# Side-chain replacements in an antibody Fv against a FecR domain-containing protein

A binder covering a charged surface must compensate for the water it displaces, and where acids and bases lie close together, a side chain that attracts one can repel its neighbour. That is the problem at this site on a FecR domain-containing protein from Sphingosinicellaceae, whose strands and loops mix both charges with small nonpolar patches.

Target sequence: MASGPGLAGIATVKRVTGSAAIERNKKPLPVVAGTKLETGDLLSTGKDGRISVTFIDDSRFSVGPGSRIRLTRFDFDDATHKGTSNTQVEKGALAVVSGQIAHENPKGMTVQTPTSVLGVRGTRFVVTVK

Starting antibody Fv: VH: EVQLVQSGAEVKKPGSSVKVSCKASGYTFTKYAMHWVRQAPGQGLEWIGYIVPINGDTKYAQKFQGRVTLTSDKSTSTAYMELSSLRSEDTAVYYCARHLDRLTGKVVWGQGTTVTVSS VL: DIQMTQSPSSLSASVGDRVTITCRASEHIYDFLSWYQQKPGKVPKLLIYNADDLQEGVPSRFSGSGSGTDFTLTISSLQPEDVATYYCQHREGRIYTFGQGTRLEIK

Here is the predicted structure of the unmutated complex.
């Protein structure tokens, strides 16, 4: 059963600096610009690491040092801009620039931490855990 | 193979209207917006607007608001651009283009339709 | 509305030269900028998207750089087949804005 090109991909790694890792189903992926991400992927950074990501709805993540970030859900319909995005910040820092999902419906994009579920607060925001 | 095939060249008089068609194949027509872009002789590319075939939503560049109408027919996978109250400065090549695939960066253009407006 | 201003409007260069073309946005547009090449009588061809992502099949002598408001298209070693007009294009969701174009000739 075949699907069309790019149906699984939700984002692309734009830049990586320092120590970083990306895992899918507990297996490592290339940690370089151009790596295509999918729902469920885990992004990790060391003390000097950073990862920048652009999603297919034009939202952007900047993953700061010492972080663990899981892309738990991402659905986006480019024709209507309707969708849902959920991201789990287990540790560290995540800077977010909102995209078309949040523009269409602010409640469609959420970020989860160990203690809370955060909605979008404007165009740019930062989530820090520990 | 993704293709956009446009209707043939048109010669029109000032004050009339033109309707250009753009038939899509090789992809799910309702998955992407369709753009229209024109280029007058010796001039740059000028965005006209888009239509979203699944729901009919449109957006037009301010310059064309009130004179352009974009429509589509899902059953034939065809987009249409109608431009009214034609004048000589509307002489141009008119292109349809499928919206960018945001993951791969791919865009598809029609071959262009020359519309000539002269008395 | 966002305006895209290209410079220069035209230029001539010799085969083998390094060529740069710039595009300035009137507002911060992150990296949502594309570069197109258009040869006379042909449809526009996408070269670069998202400021620096090279489209499949485009020669590696083409590259893009920049973010924010200032962007550059570079041809590292000009070839005869690169004679064309080059356009930058910003997209905001589904709204497109083209620069005025830069005409490149060989001399």
């Amino acid at each position: 059963m075949a699907s069309g090109p790019g149906l699984a991909g939700i984002a692309t790694v734009k830049r990586v600096t320092g120590s970083a890792a990306i895992e899918r189903n507990k297996k490592p992926l290339p940690v370089v610009a151009g790596t295509k991400l999918e729902t469920g992927d885990l992004l990790s950074t060391g003390k000097d690491g950073r990862i920048s990501v652009t999603f297919i709805d034009d939202s952007r993540f900047s993953v700061g040092p010492g972080s663990r970030i899981r892309l738990t859900r991402f659905d986006f319909d480019d024709a209507t801009h309707k969708g849902t995005s959920n991201t789990q910040v287990e540790k560290g820092a995540l800077a977010v620039v909102s995209g078309q999902i949040a523009h269409e419906n602010p409640k469609g994009m959420t970020v989860q931490t160990p203690t809370s579920v955060l909605g979008v607060r404007g165009t740019r925001f930062v989530v820090t855990v520990k | 193979e993704v293709q956009l095939v446009q209707s043939g060249a048109e010669v029109k008089k000032p004050g009339s209207s033109v309707k250009v068609s753009c038939k899509a194949s090789g992809y799910t027509f309702t998955k992407y917006a369709m753009h229209w872009v024109r280029q007058a002789p010796g001039q740059g590319l000028e965005w006209i607007g888009y239509i979203v075939p699944i729901n009919g939503d449109t957006k037009y560049a301010q310059k064309f608001q009130g004179r352009v109408t974009l429509t589509s027919d899902k059953s034939t996978s065809t987009a249409y651009m109608e431009l009214s109250s034609l004048r000589s400065e509307d002489t141009a090549v008119y292109y349809c283009a499928r919206h960018l695939d945001r993951l791969t960066g791919k865009v598809v253009w029609g071959q262009g339709t020359t519309v000539t407006v002269s008395s | 509305d966002i305006q895209m201003t290209q410079s220069p409007s035209s230029l001539s260069a010799s085969v083998g030269d390094r060529v740069t073309i710039t595009c300035r946005a009137s507002e911060h547009i992150y990296d949502f900028l594309s570069w197109y090449q258009q040869k006379p009588g042909k449809v526009p061809k996408l070269l670069i998207y998202n400021a620096d992502d090279l489209q499949e099949g485009v020669p590696s002598r083409f590259s893009g750089s920049g973010s924010g408001t200032d962007f550059t298209l570079t041809i590292s070693s000009l070839q005869p087949e690169d004679v064309a007009t080059y356009y930058c294009q910003h997209r905001e969701g589904r709204i497109y804005t083209f620069g005025q174009g830069t005409r490149l000739e060989i001399k």

Residues are numbered sequentially along each chain, not by an antibody scheme. All structures and binding effects here are computed predictions, and none is measured. Each candidate is built on and compared with the current lead, initially the starting Fv.

## Candidate 1: heavy-chain valine 52 to leucine and leucine 103 to tyrosine

Heavy-chain Val52, in CDR-H2, rests against target Ala79. Heavy-chain Leu103, in CDR-H3, lies against target Gly9, Lys36 and Ile56, with a backbone hydrogen bond to Lys36.

With both enlarged, computed binding goes down sharply, and the lead is unchanged. No reliable bound arrangement emerges. Crowding is a plausible cause, but neither replacement can be blamed alone.

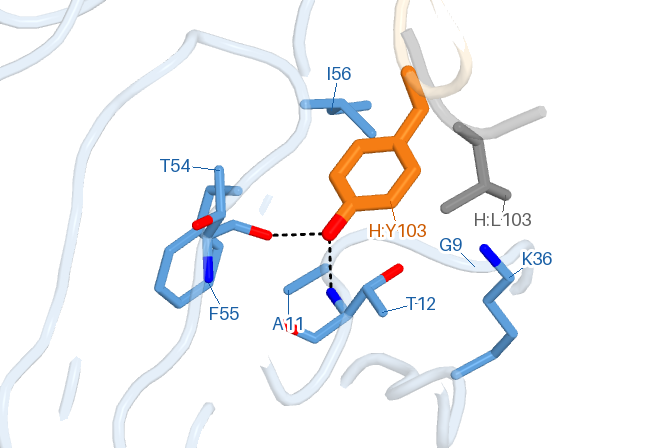
Heavy-chain leucine 103 (gray) to tyrosine (orange), with target residues in blue, including Gly9, Lys36 and Ile56. The close-ups each come from a single predicted structure, whose polar contacts are dashed; the text goes by what most predictions agree on, which may be fewer bonds.

## Candidate 2: light-chain arginine 91 to serine

In CDR-L3, light-chain Arg91 forms a salt bridge with target Asp58.

The serine variant is predicted to bind much more weakly and is set aside. Its placement on the target is uncertain. Serine is short and neutral, so the likely cost is the lost pairing with Asp58.

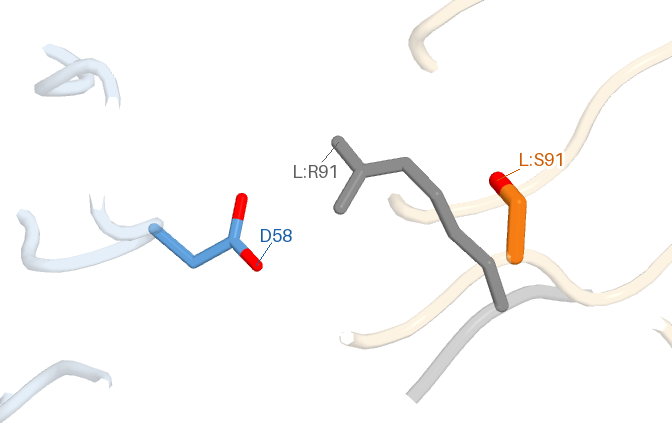
Light-chain arginine 91 to serine, overlaid on the earlier design's pose beside target Asp58.

## Candidate 3: light-chain aspartate 31 to alanine

Light-chain Asp31, in CDR-L1, makes salt bridges with target Lys14 and Arg60.

Alanine is computed to be strongly unfavorable, so aspartate stays. The complex cannot be modelled with confidence, but removing the carboxylate presumably deprives this basic patch of a useful partner.

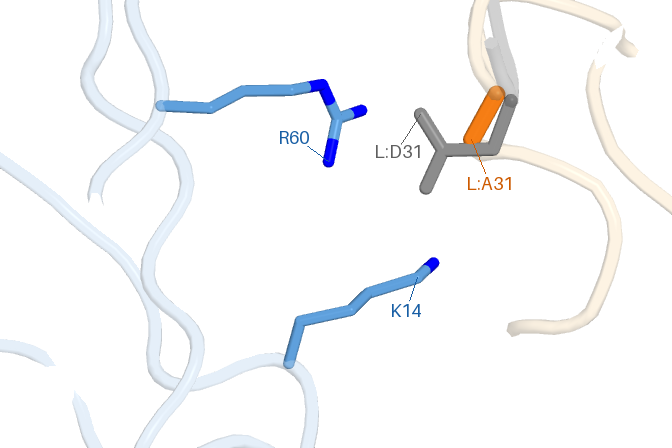
Light-chain aspartate 31 to alanine, overlaid on the earlier design's pose with target Lys14 and Arg60.

## Candidate 4: heavy-chain arginine 102 to glutamine

Heavy-chain Arg102, in CDR-H3, forms salt bridges with target Asp58 and Asp78, lies against Ile56 and Asp78, and hydrogen-bonds to the Ile56 backbone.

Computed binding goes up, and this candidate becomes the current lead. Glutamine keeps the packing against Ile56 and hydrogen-bonds to Asp78, giving up the salt bridges and the backbone bond. Contacts alone do not explain the gain. Perhaps a neutral amide costs less to bury than arginine's charge.

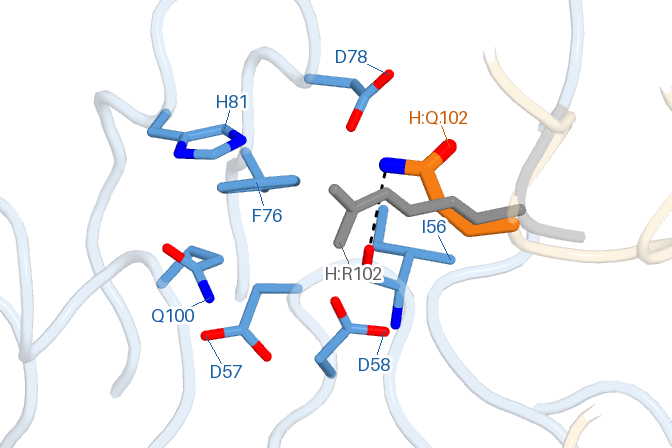
Heavy-chain arginine 102 to glutamine, among target residues including Ile56, Asp58 and Asp78.

## Candidate 5: heavy-chain leucine 103 to arginine

In the current lead, heavy-chain Leu103 touches target Gly9 and Ile56 and retains its backbone hydrogen bond to Lys36.

Predicted binding is about the same, and leucine is kept. Arginine still meets Ile56 but exchanges the Lys36 bond for one to the Gly9 backbone, while heavy-chain Gln102 switches from target Asp78 to Asp58. Arginine's long nonpolar stem may stand in for leucine.

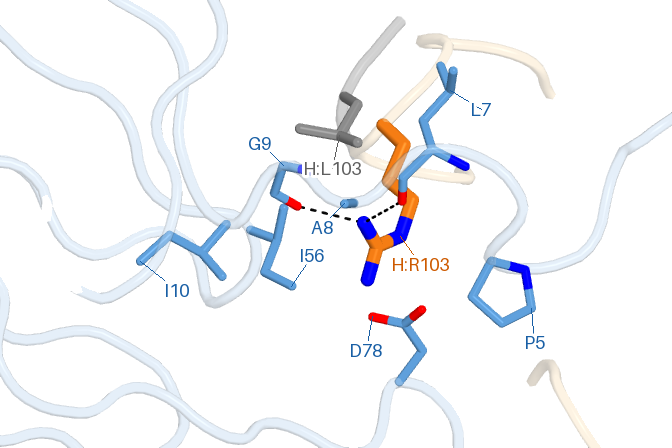
Heavy-chain leucine 103 to arginine, with target residues including Gly9 and Ile56.

## Candidate 6: light-chain glycine 93 to leucine

Light-chain Gly93, in CDR-L3, only grazes target His81 and Gln100.

This candidate is predicted to bind more weakly and is dropped. Leucine reaches target Gln100 and His103, and new packing appears elsewhere against target Ala79 and Val97. However, heavy-chain Gln102 loses its bond to target Asp78, light-chain Phe32 leaves target Asp58, and light-chain Arg91 approaches the like-charged target Arg60. The added bulk may shift the interface at a net cost.

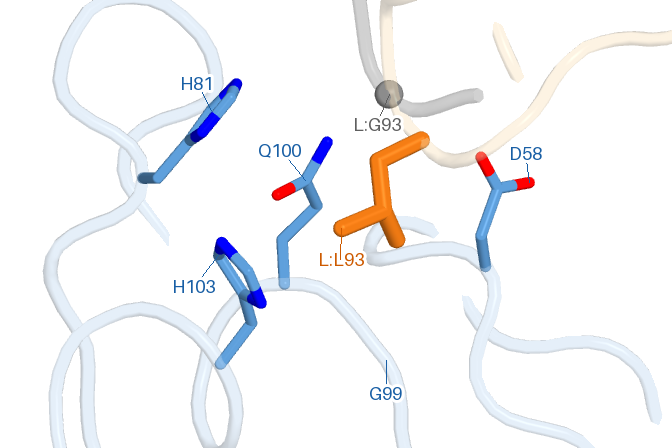
Light-chain glycine 93 to leucine, with target residues including His81, Gln100 and His103.

## Candidate 7: light-chain phenylalanine 32 to glutamine

The ring of light-chain Phe32, in CDR-L1, sits against target Asp58 and Arg60.

Computed binding goes down steeply, and the lead stands. Glutamine hardly reaches either residue, and heavy-chain Gln102 moves its hydrogen bond from target Asp78 to Asp58. A flat aromatic face probably covers this charged pair better than a flexible amide does.

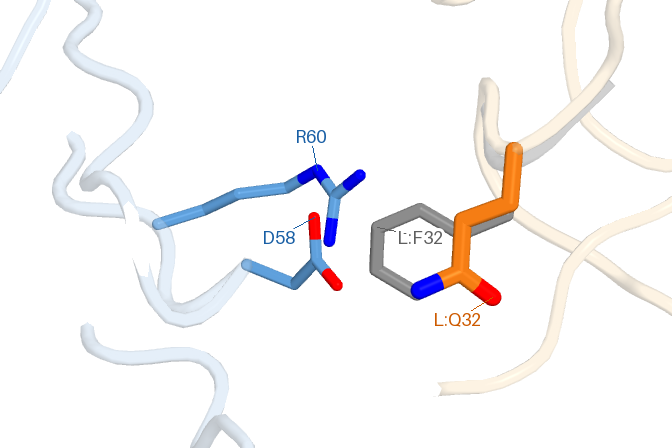
Light-chain phenylalanine 32 to glutamine, beside target Asp58 and Arg60.

## Candidate 8: heavy-chain isoleucine 54 to valine and light-chain tyrosine 30 to glutamate

Heavy-chain Ile54, in CDR-H2, brushes target Ala79 and Thr80. Light-chain Tyr30, in CDR-L1, rests on target Val97 and Thr123.

Together the replacements are computed to be favorable, and both enter the current lead. Valine remains marginal, while glutamate keeps the Val97 contact and forms a salt bridge with target Arg124. Elsewhere, heavy-chain Gln102 trades target Asp78 for Asp58, light-chain Asp31 loses its bridge to target Lys14, and light-chain Arg91 nears target Arg60. The new charge pair could explain the gain, though neither replacement is tested alone.

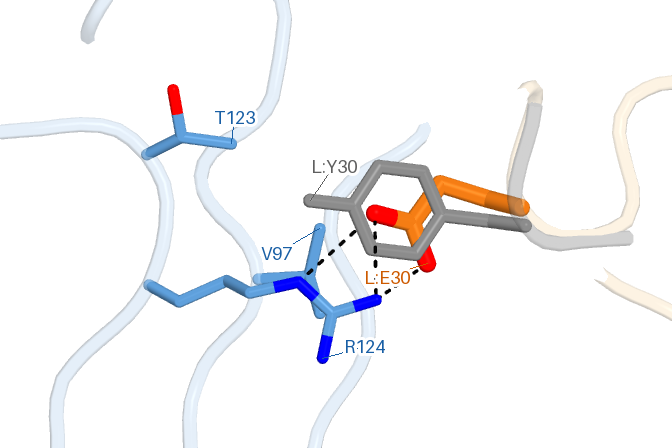
Light-chain tyrosine 30 to glutamate, with target Val97, Thr123 and Arg124.

## Candidate 9: light-chain phenylalanine 32 to tyrosine

Light-chain Phe32 still lies against target Asp58 and Arg60, and tyrosine adds a hydroxyl to its ring.

The variant is predicted to bind more tightly and becomes the current lead. Tyrosine preserves the packing and adds a hydrogen bond to the Asp58 backbone. Taken with the glutamine result, this suggests that a polar group helps here when the ring is retained.

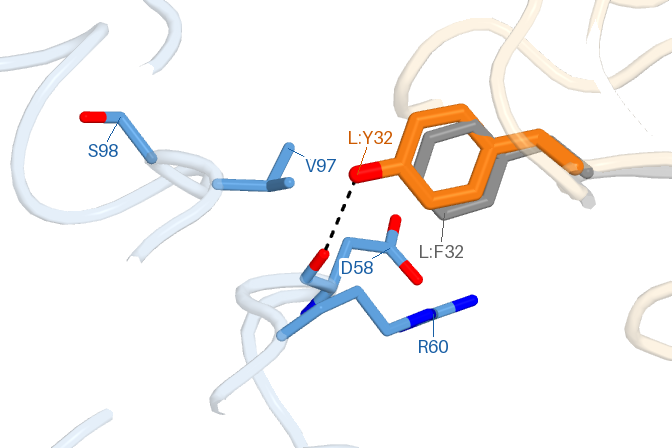
Light-chain phenylalanine 32 to tyrosine, with target Asp58, Arg60, Val97 and Ser98.

## Candidate 10: light-chain histidine 28 to leucine

Light-chain His28, in CDR-L1, makes only glancing contact with target Arg124.

Leucine is computed to be highly unfavorable and is not kept. It has no persistent target contact. Light-chain Glu30 loses its packing against target Val97, and light-chain Asn50 its hydrogen bond to target Arg60, although light-chain Arg91 is no longer close to that like charge. Histidine may help shape the loop that positions its neighbours.

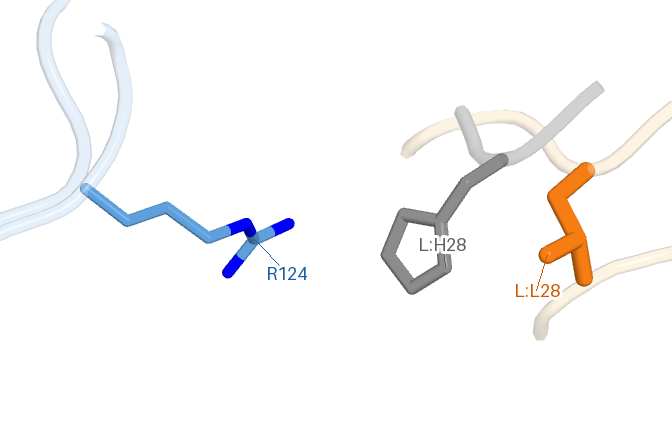
Light-chain histidine 28 to leucine, with target Arg124.

## Candidate 11: heavy-chain leucine 100 to phenylalanine and light-chain arginine 94 to proline

Heavy-chain Leu100, in CDR-H3, just reaches target Asp78. Light-chain Arg94, in CDR-L3, lies against target His81 and hydrogen-bonds to it and to the Ala79 backbone.

The pair is predicted to bind far more weakly, leaving the lead unchanged. No dependable complex is obtained. Proline cannot donate arginine's hydrogen bonds and may distort the loop, but the bulkier phenylalanine could also contribute.

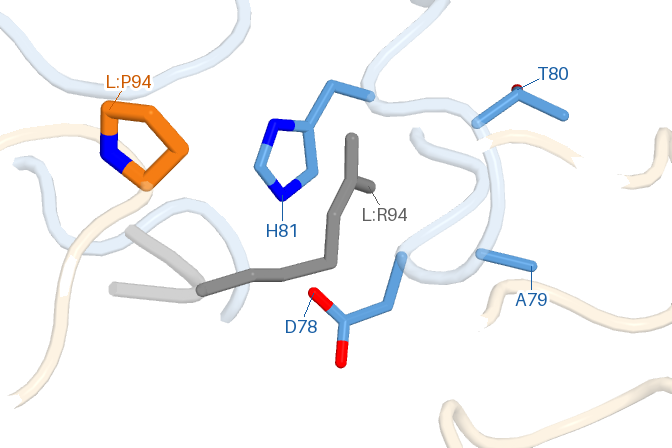
Light-chain arginine 94 to proline, overlaid on the earlier design's pose with target Asp78, Ala79, Thr80 and His81.

## Candidate 12: light-chain arginine 94 to methionine

Here light-chain Arg94, the partner of target Ala79 and His81, is replaced alone.

Computed binding goes down by a wide margin, so arginine stays. Methionine still contacts His81, but the hydrogen bonds are gone. Packing alone appears insufficient, which points to arginine's polar head and is consistent with the proline result.

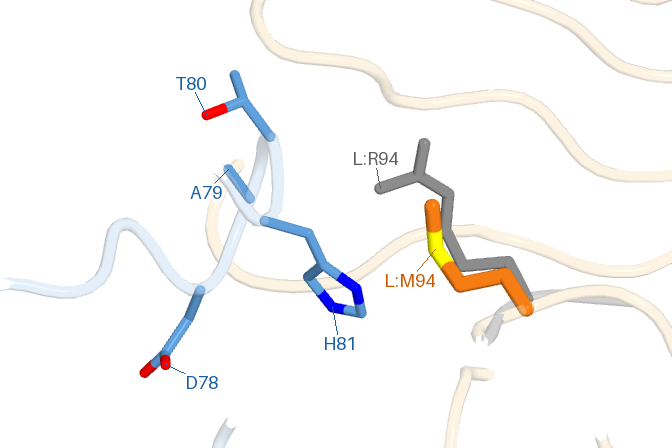
Light-chain arginine 94 to methionine, beside target Asp78, Ala79, Thr80 and His81.

## Candidate 13: heavy-chain tyrosine 32 to methionine

Heavy-chain Tyr32, in CDR-H1, has no consistent contact with the target.

The replacement is computed to be very unfavorable and is discarded. Methionine lightly touches target Asp78, which does not explain the loss. The tyrosine ring may support the antibody's own loops.

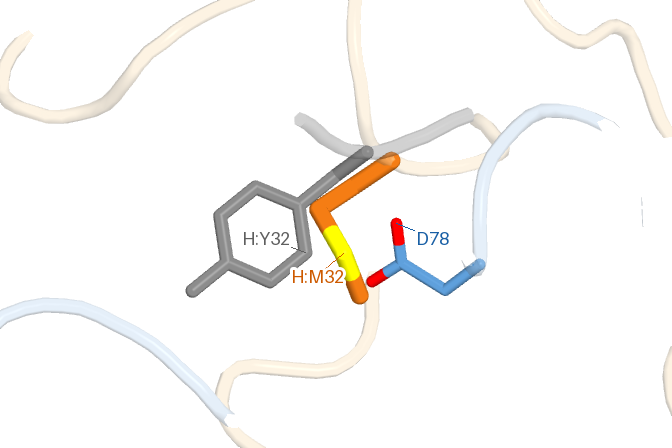
Heavy-chain tyrosine 32 to methionine, with target Asp78.

## Candidate 14: light-chain aspartate 31 to threonine and asparagine 50 to tyrosine

Light-chain Asp31 now forms its salt bridge with target Arg60. Light-chain Asn50, in CDR-L2, hydrogen-bonds to that arginine and has a backbone hydrogen bond to target Lys14.

This candidate is predicted to bind much more weakly, and the lead holds. Threonine touches and hydrogen-bonds to Arg60, while tyrosine lies against target Thr54 and Asp58 and hydrogen-bonds to the latter. Heavy-chain Gln102 returns from target Asp58 to Asp78, and light-chain Glu30 and Tyr32 lose their packing against target Val97 and Arg60, respectively. As with alanine, losing the charge at position 31 may be costly, but the new tyrosine could share the blame.

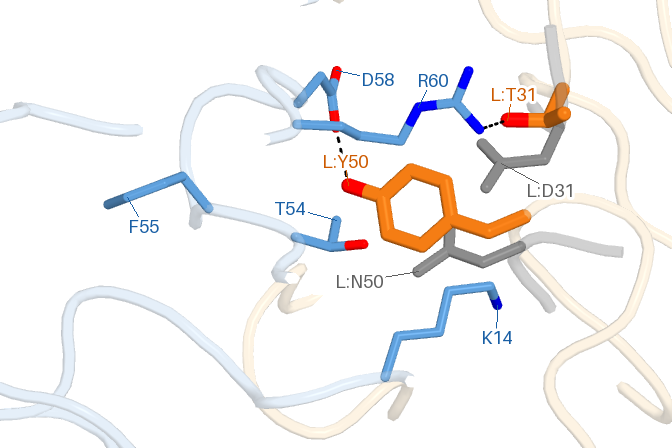
Light-chain aspartate 31 to threonine and asparagine 50 to tyrosine, with target residues including Lys14, Thr54, Asp58 and Arg60.

## The final design

The best design is candidate 9, which is predicted to bind far more tightly than the start and has a confidently modelled interface. It carries heavy-chain isoleucine 54 to valine and arginine 102 to glutamine, with light-chain tyrosine 30 to glutamate and phenylalanine 32 to tyrosine.

Final sequence: VH: EVQLVQSGAEVKKPGSSVKVSCKASGYTFTKYAMHWVRQAPGQGLEWIGYIVPVNGDTKYAQKFQGRVTLTSDKSTSTAYMELSSLRSEDTAVYYCARHLDQLTGKVVWGQGTTVTVSS VL: DIQMTQSPSSLSASVGDRVTITCRASEHIEDYLSWYQQKPGKVPKLLIYNADDLQEGVPSRFSGSGSGTDFTLTISSLQPEDVATYYCQHREGRIYTFGQGTRLEIK

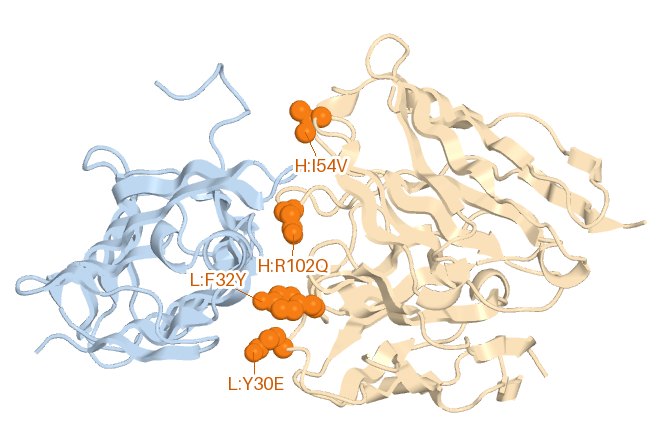
The whole final complex, with the target pale blue, the binder pale orange and side chains that differ from the start as orange spheres.

## What this target wants from a binder

The predictions favor a light chain that matches the target's charges locally. Light-chain Asp31 pairs with target Arg60, and light-chain Arg91 with target Asp58. Light-chain Glu30 pairs with target Arg124, though its benefit is not isolated, and the untested light-chain Asp52 and Asp53 meet target Lys14. Light-chain position 32 favors an aromatic ring, preferably tyrosine, and position 94 an arginine that hydrogen-bonds to target Ala79 and His81.

On the heavy chain, the predictions favor neutral glutamine over arginine at position 102, and a side chain at 103 with enough aliphatic length to cover target Ile56, whether leucine or arginine.

They argue against removing the charges at light-chain positions 31, 91 and 94, putting leucine in place of light-chain Gly93, or enlarging heavy-chain positions 52 and 103 together. They also favor keeping light-chain His28 and heavy-chain Tyr32, since little contact with the target does not make a residue safe to replace.